The target is thiamine monophosphate synthase from Flexistipes.

Target sequence: MKKIIFVLDFDTFKDTLFETALYAAKFDVCIWLRIKGRSGRFVFNTAYKIRKLVPQAHLILSERADIAHLCSFESVHLNAGSPPPQEIRMFFPDLTVGYSAHSKDEIRETEADYYTLSPLFYTKKNYPVAPLENTDLTGINKKIYALGGINSSNISKVKDMGFYGAAGISFVQELPRIKKFFNQP

Starting minibinder sequence: MDYKEFLAAFYFAKKKGIKSKLLKEVYKNADDDDEKLLEKLIKFLSEKTGLSEEEAKKIYEEAYEILKKR

The two are predicted to dock like this:
């Protein structure tokens, strides 16, 4: 797992999805293909094309471990509505399994290979709308990625809070700067 | 559609010694309807095992019932 996960969200990028994948693949990041509310054929065709466009990238697919397996993705990213990670590992032991957590209790109670904890910051503009105020990772010996409102301006705070890494959608143009902060001692 | 319905097809393939990556060809040629994709997966497994479609469907339903209990 890389320190930075770029969220390649279909609803955000739409007709620029594939060009964005090619751009993100230039950096030392994981690329998380996130597609909601689409048929298995649509998800498969999109994932298949992404794999071919970026054959060397570490690819993560939302939810569909079957398609991640068939398209030779390295990882699947689960949520509370997904089958549990243990069940996914029985079918696909070679997949790295991530989990979308929204509390530290979910992280403690779920056996995954890594976790996203969101939302950490959910607005770029607005100081009065507070992020997760009490993010204390003490005693959690797991790989946790900060997710929600992360950019080059707040990435140092994320590192200082003890996160393993960071994930985000909107920082595609900032990838070189964000990766640099996390790779520095 | 329940994602475990798709996992049951992979359970079936494993039980019968069919390489799960062969299911890729079904996904490539499927319609956009998940129910039709699932029907084609079961038919493919019927053909690969030499079982009748009725026998393959029974094995699939058994696999799905196992997964539902988890």
């Amino acid at each position: 797992m890389k320190k930075i996960i770029f969220v390649l969200d279909f609803d955000t990028f739409k007709d620029t999805l594939f060009e964005t994948a090619l751009y993100a693949a230039k950096f030392d990041v994981c690329i998380w293909l996130r597609i909601k509310g689409r048929s298995g054929r649509f998800v498969f065709n999109t994932a298949y094309k992404i794999r071919k466009l970026v054959p060397q990238a570490h690819l993560i697919l939302s939810e569909r471990a079957d398609i991640a397996h068939l398209c030779s993705f390295e990882s699947v990213h689960l949520n509370a509505g997904s089958p549990p990670p243990q069940e996914i590992r029985m079918f696909f032991p070679d997949l790295t399994v991530g989990y979308s957590a929204h509390s530290k209790d979910e992280i403690r109670e779920t056996e995954a290979d890594y976790y996203t904890l969101s939302p950490l910051f959910y607005t770029k503009k607005n100081y009065p709308v507070a992020p997760l105020e009490n993010t204390d990772l003490t005693g959690i010996n797991k790989k946790i990625y900060a997710l929600g409102g992360i950019n080059s301006s707040n990435i140092s705070k994320v590192k200082d809070m003890g996160f393993y890494g960071a994930a985000g959608i909107s920082f595609v143009q900032e990838l070189p700067r964000i990766k640099k902060f996390f790779n520095q001692p | 559609m329940d994602y475990k319905e798709f996992l049951a097809a992979f359970y079936f393939a494993k039980k019968k010694g069919i390489k799960s990556k062969l299911l890729k060809e079904v996904y490539k040629n499927a319609d956009d309807d998940d129910e039709k994709l699932l029907e084609k997966l079961i038919k493919f497994l019927s053909e690969k095992t030499g079982l009748s479609e009725e026998e393959a469907k029974k094995i699939y339903e058994e696999a799905y019932e196992i997964l539902k209990k988890r």

Every structure and binding outcome here is a computed prediction, and nothing has been measured.

## Variant 1: Y27W/L67W

Y27W/L67W is predicted to be strongly deleterious. In the starting design, binder Tyr27 on helix 2 packs against target Phe44, Ile67 and Leu70 and hydrogen-bonds to Asp66, while binder Leu67 on helix 4 touches target Phe91. The variant has no reliable binding pose. Tryptophan adds bulk at both sites and lacks tyrosine's hydroxyl, so either mutation could be responsible.

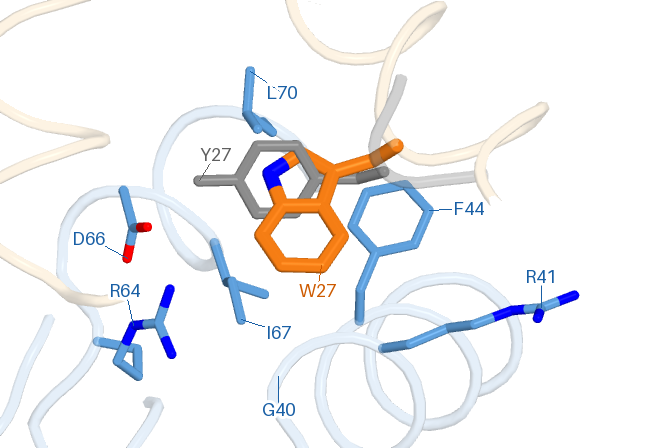
Y27W near target Phe44, Asp66, Ile67 and Leu70, with the old side chain gray, the new one orange and target residues blue. These views use one predicted model apiece and draw its polar contacts as dashes; a bond that most other predictions lack is treated as absent in the text.

## Variant 2: L23F/K24Q/K28L

The predicted effect of L23F/K24Q/K28L, all on helix 2, is neutral. Binder Phe23 reaches target Leu70, which leucine only grazed. Gln24 keeps target Phe44 and trades packing on Leu70 for a hydrogen bond to its backbone, and Leu28 covers target Phe44 and Tyr48 as lysine did. Binder Phe10 loses Leu70, so gains and losses may cancel. The starting sequence remains the working design.

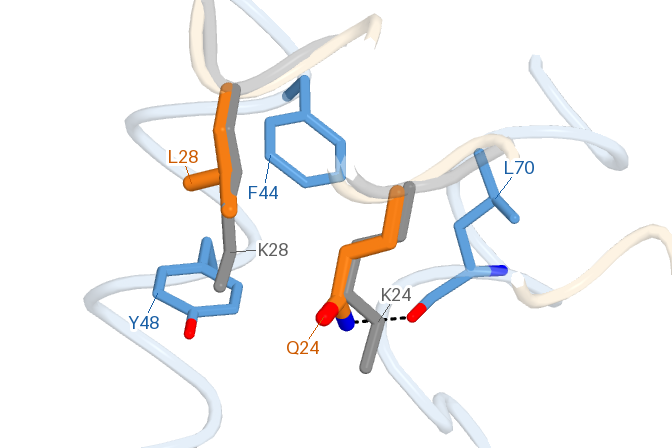
K24Q and K28L beside target Phe44, Tyr48 and Leu70.

## Variant 3: A30E/L67F/R70Q

A30E/L67F/R70Q is predicted to bind much more weakly. The binder's Glu30 keeps the loop's backbone hydrogen bond to target Arg41, and its Phe67 still meets target Phe91. Its terminal Gln70 only brushes target Glu87, where arginine packed, and Met90. Binder Phe10 loses Phe91, perhaps displaced by the new ring, but these modest changes do not fully explain the drop.

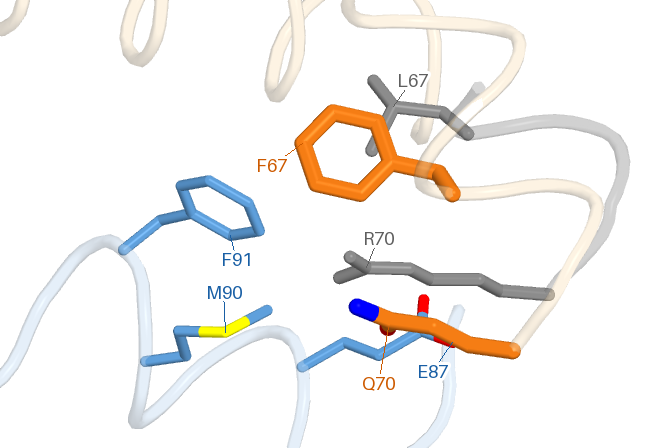
L67F and R70Q with target Glu87, Met90 and Phe91.

## Variant 4: Y3F/L23F/A30V

Y3F/L23F/A30V is also predicted to be strongly deleterious, and no dependable pose emerges. Binder Tyr3 on helix 1 packed against target Arg64, Asp66 and Pro83, with hydrogen bonds to Asp66 and the Ala65–Asp66 backbone that a phenylalanine side chain cannot make. Phe23 was tolerated in variant 2, so suspicion falls on Phe3 or on the branched Val30 in the loop by target Arg41.

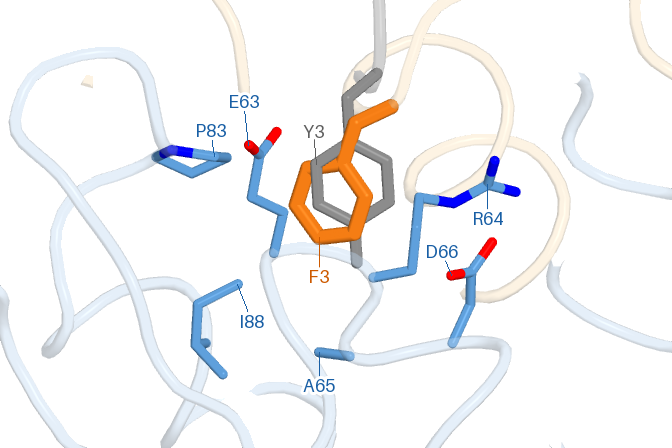
Y3F near target Arg64, Ala65, Asp66 and Pro83.

## Variant 5: K24R/D31E/R70Q

K24R/D31E/R70Q is predicted to bind more tightly and becomes the working design. Binder Arg24 packs on target Phe44 and Leu70 as lysine did, and its flat guanidinium group may suit the aromatic surface better. Binder Glu31, like aspartate, hardly reaches target Arg41, while Gln70 rests on target Glu87 and Met90. Elsewhere, binder Lys4 gains a salt bridge to Glu87 and Tyr27 adds packing on Asp66. No single mutation can be credited.

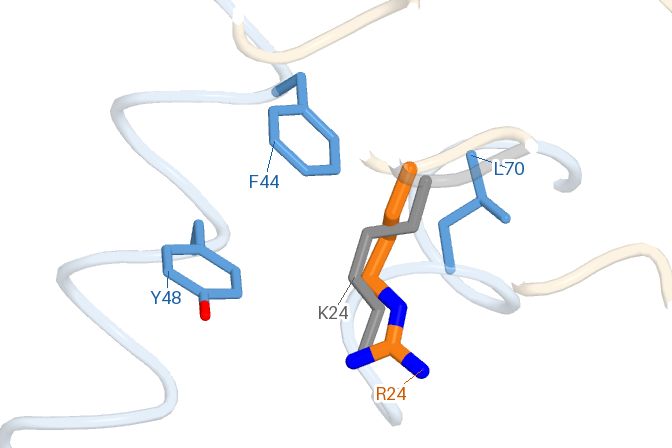
K24R beside target Phe44, Tyr48 and Leu70.

## Variant 6: L7A/S20A/D34L

Predicted binding is much weaker with L7A/S20A/D34L. Binder Leu7 on helix 1 reached target Pro83, Ile88, Phe91 and Phe92, whereas alanine keeps only the phenylalanines. Ala20 cannot make serine's hydrogen bond to target His69. Leu34 moves to target Arg64, giving up aspartate's contacts with Ser39 and the Gly40 backbone, and binder Asp32 loses its bonds to Ser39 and Arg41. Both lost packing and lost polar anchors probably contribute.

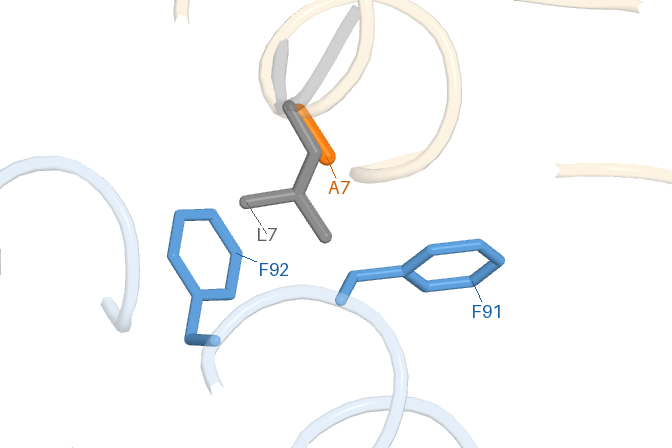
L7A against target Phe91 and Phe92, with the earlier binder overlaid on the new pose.

## Variant 7: R24K/K28E/E31D

R24K/K28E/E31D is predicted to be deleterious. Binder Lys24 keeps target Phe44 and Leu70 and adds Tyr48, Glu28 stays on Phe44, and Asp31 remains marginal. Binder Tyr27 loses its packing on target Asp66. The variant undoes part of variant 5, which hints that Arg24 or Glu31 helps, but a carboxylate beside Phe44 could also account for the loss.

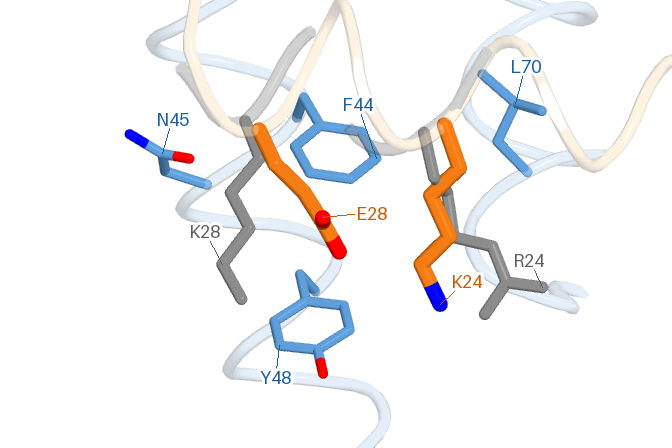
R24K and K28E near target Phe44, Asn45, Tyr48 and Leu70.

## Variant 8: Y3L/K28A/T49S

Y3L/K28A/T49S is predicted to be beneficial and is carried forward as the working design. By this stage binder Tyr3 packed only on target Arg64, whereas leucine reaches Arg64, Asp66 and Pro83, suggesting a better fit. Binder Ala28 keeps target Phe44 and adds a backbone hydrogen bond to Asn45, possibly because a small side chain allows a closer approach. Binder position 49 on helix 3 has no lasting target contact with either residue. The individual contributions are unresolved.

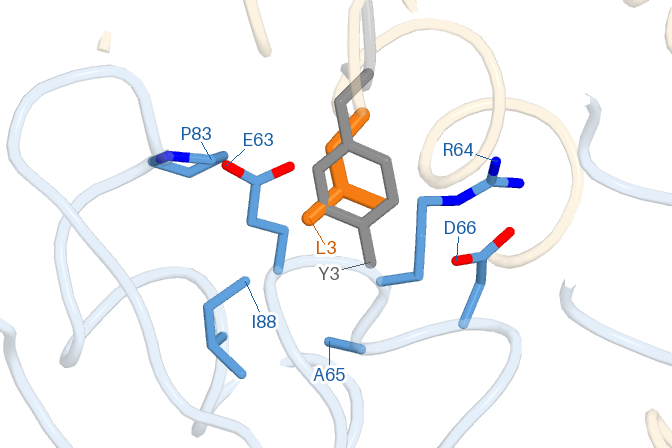
Y3L among target Arg64, Asp66 and Pro83.

## Variant 9: L7W/L23D

With L7W/L23D, the prediction is for much weaker binding and no settled pose. Tryptophan may be too large where binder Leu7 meets target Phe91 and Phe92. Binder Leu23 scarcely touched target Leu70, but aspartate brings a charge to that nonpolar edge and could destabilize helix 2.

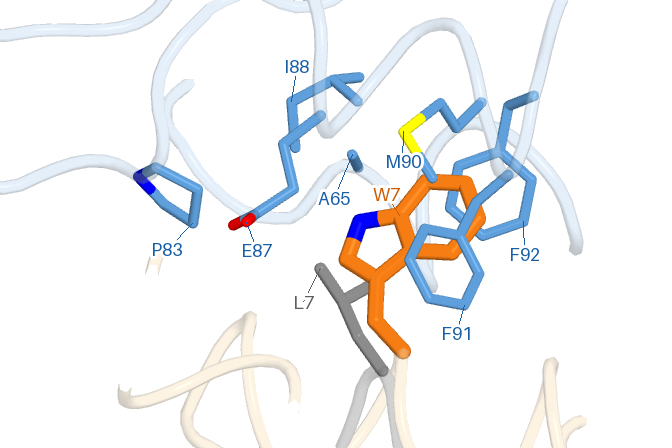
L7W near target Pro83, Ile88, Phe91 and Phe92, overlaid on the earlier pose.

## Variant 10: F10N/R24V/D32H

F10N/R24V/D32H is predicted to be highly deleterious, leaving the pose uncertain. Binder Phe10 spanned target Asp66, Leu70, Phe91 and Phe92, a surface too broad and nonpolar for asparagine to cover well. Valine lacks the reach of binder Arg24 toward target Phe44 and Leu70. Histidine removes the negative charge of binder Asp32, which paired with target Arg41 and hydrogen-bonded to Ser39. Any of these losses might suffice.

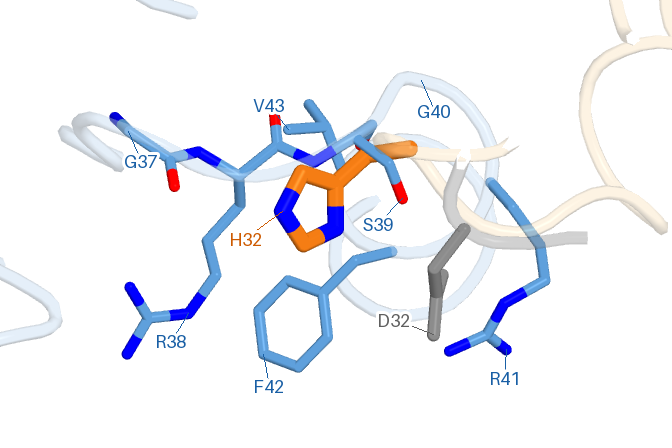
D32H by target Ser39 and Arg41, overlaid on the earlier pose.

## Variant 11: Y11W/A28N/E31K

Y11W/A28N/E31K is predicted to bind far more weakly and yields no trustworthy pose. Tryptophan enlarges binder Tyr11, which lay against target Phe91, and Lys31 brings a positive charge near target Arg41, possibly repelling it. Asn28 puts a polar group by target Phe44, although size alone is an unlikely problem, since lysine and leucine fitted there earlier.

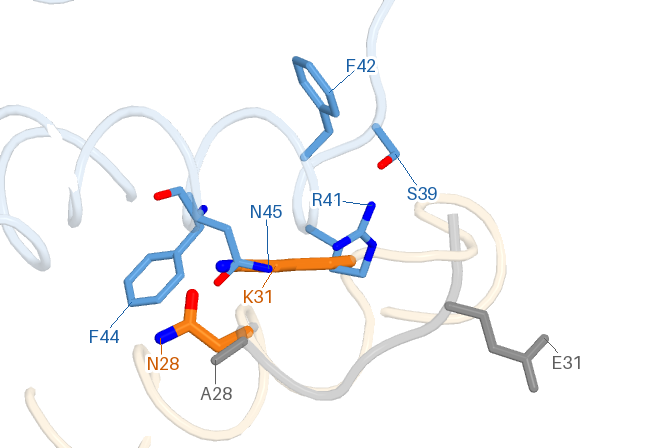
A28N and E31K near target Arg41, Phe44 and Asn45, overlaid on the earlier pose.

## Variant 12: K4R/K21L

Tighter binding is predicted for K4R/K21L, making it the working design. Binder Arg4 preserves lysine's packing on target Pro83 and its salt bridge to Glu87. On helix 2, Leu21 packs against target Leu70, which lysine only skimmed. This added hydrophobic contact is a plausible source of the gain, though arginine may also pair better with Glu87.

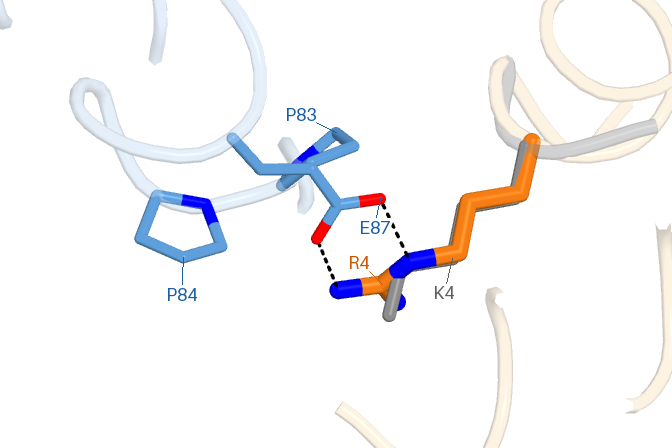
K4R beside target Pro83, Pro84 and Glu87.

## Variant 13: L3F/R24A/L37E

L3F/R24A/L37E is predicted to be severely deleterious, with no credible pose. Binder Phe3 appears in a second unfavorable variant, again with other mutations. Alanine removes most of the side chain that binder Arg24 laid across target Phe44 and Leu70. On helix 3, Glu37 places a charge where leucine packed against target Gly40, which offers no side chain to pair with it.

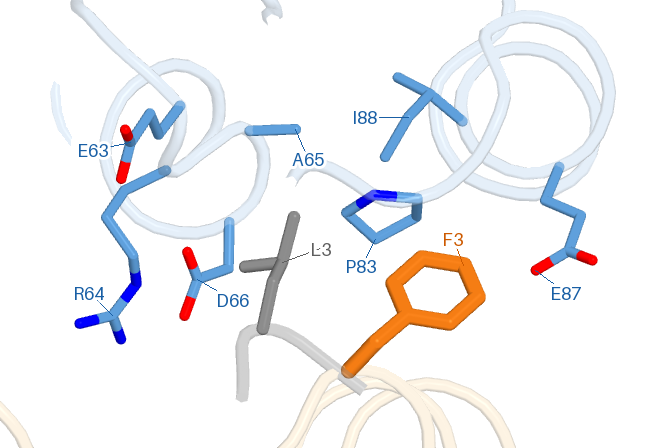
L3F near target Arg64, Asp66 and Pro83.

## Variant 14: L21I/L37Y

Predicted binding weakens sharply with L21I/L37Y. Binder Ile21 fails to hold leucine's contact with target Leu70, and Tyr37 likewise leaves target Gly40. Binder Leu3 also loses Arg64, and Phe10 loses Asp66 and Leu70, despite new contacts elsewhere. Side-chain shape, beyond hydrophobicity, appears to matter at one or both sites.

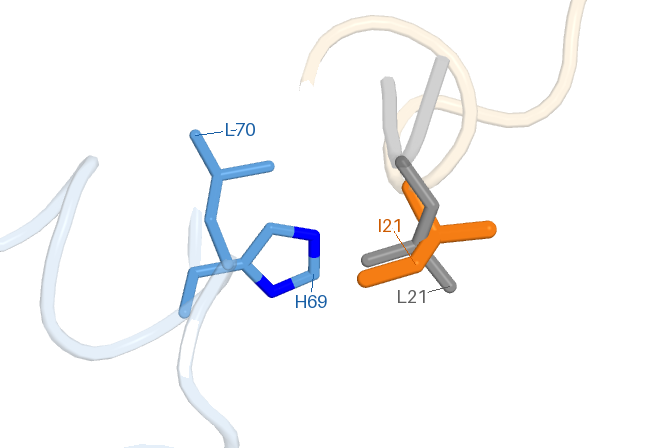
L21I near target His69 and Leu70.

## Variant 15: R4V/Y27H/Q70N

R4V/Y27H/Q70N is predicted to bind much more weakly, and its pose cannot be placed reliably. Valine abolishes the salt bridge from binder Arg4 to target Glu87. Histidine is probably too short to copy binder Tyr27, which bonded to target Asp66 while packing on Phe44, Ile67 and Leu70. Binder Gln70 had only fleeting contact, so shortening it seems the lesser concern.

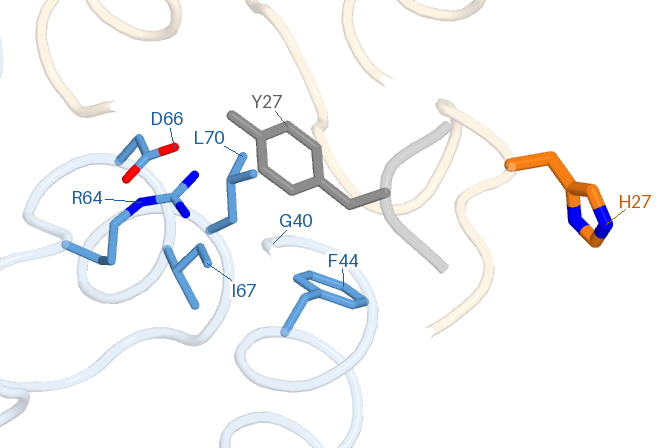
Y27H near target Phe44, Asp66, Ile67 and Leu70, overlaid on the earlier pose.

## Variant 16: L3Y/A30R

L3Y/A30R is predicted to be strongly deleterious. Binder Tyr3 keeps leucine's partners, adds target Ile88 and hydrogen-bonds to Asp66. However, binder Arg30 lies on target Phe44 instead of Arg41, perhaps through charge repulsion, and the pose shifts. Binder Arg4 loses its salt bridge to Glu87, Leu7 loses Phe92 and Phe10 loses Leu70, which apparently outweighs the local gains.

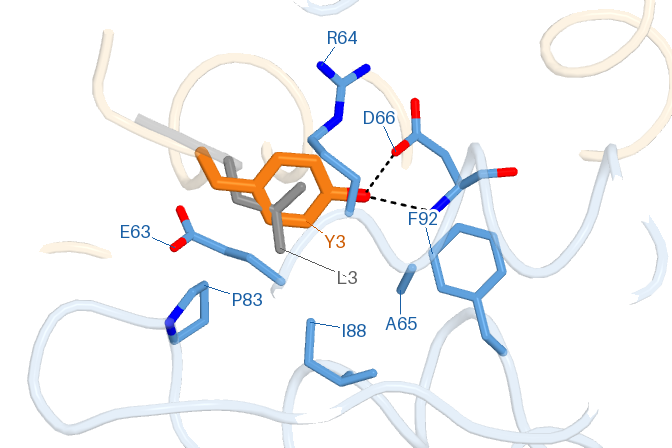
L3Y among target Arg64, Asp66, Pro83 and Ile88.

## The final design

The best design is variant 12, carrying Y3L/K4R/K21L/K24R/K28A/D31E/T49S/R70Q. It is predicted to bind much more tightly than the start, with a confidently modelled interface.

Final sequence: MDLREFLAAFYFAKKKGIKSLLLREVYANAEDDDEKLLEKLIKFLSEKSGLSEEEAKKIYEEAYEILKKQ

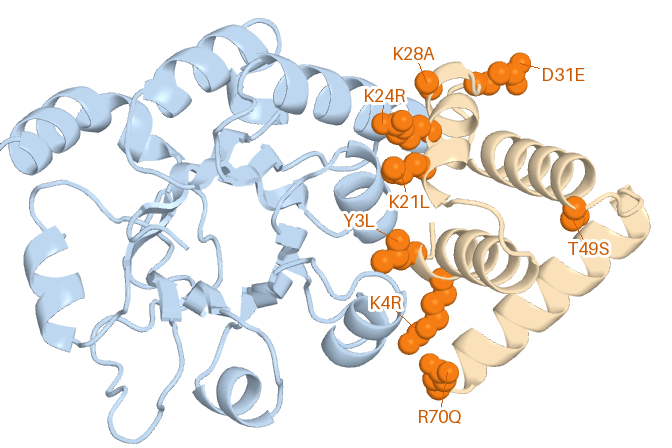
The final complex, with the target pale blue, the binder pale orange and side chains that differ from the start as orange spheres.

## What the predictions favor

The predictions favor hydrophobic coverage of target Phe44, Leu70, Phe91 and Phe92, flanked by polar anchors. Because mutations always came in groups, preferences at single positions remain inferences.

On binder helix 1, they favor Leu3 against target Arg64, Asp66 and Pro83, a positive residue at position 4 for Glu87, and Leu7, Phe10 and Tyr11 around the Phe91–Phe92 patch. On helix 2, they favor Ser20 for target His69, Leu21 on Leu70, the long Arg24 across Phe44 and Leu70, and Tyr27 for both packing and its bond to Asp66. Alanine is enough at position 28. Near target Ser39–Arg41, the binder does best with a small Ala30, acidic residues at 31, 32 and 34, and Leu37 against Gly40.

The predictions disfavor larger aromatics at binder positions 3, 7, 11, 27, 37 and 67, short residues at 24, positive charge near target Arg41, and loss of the polar anchors.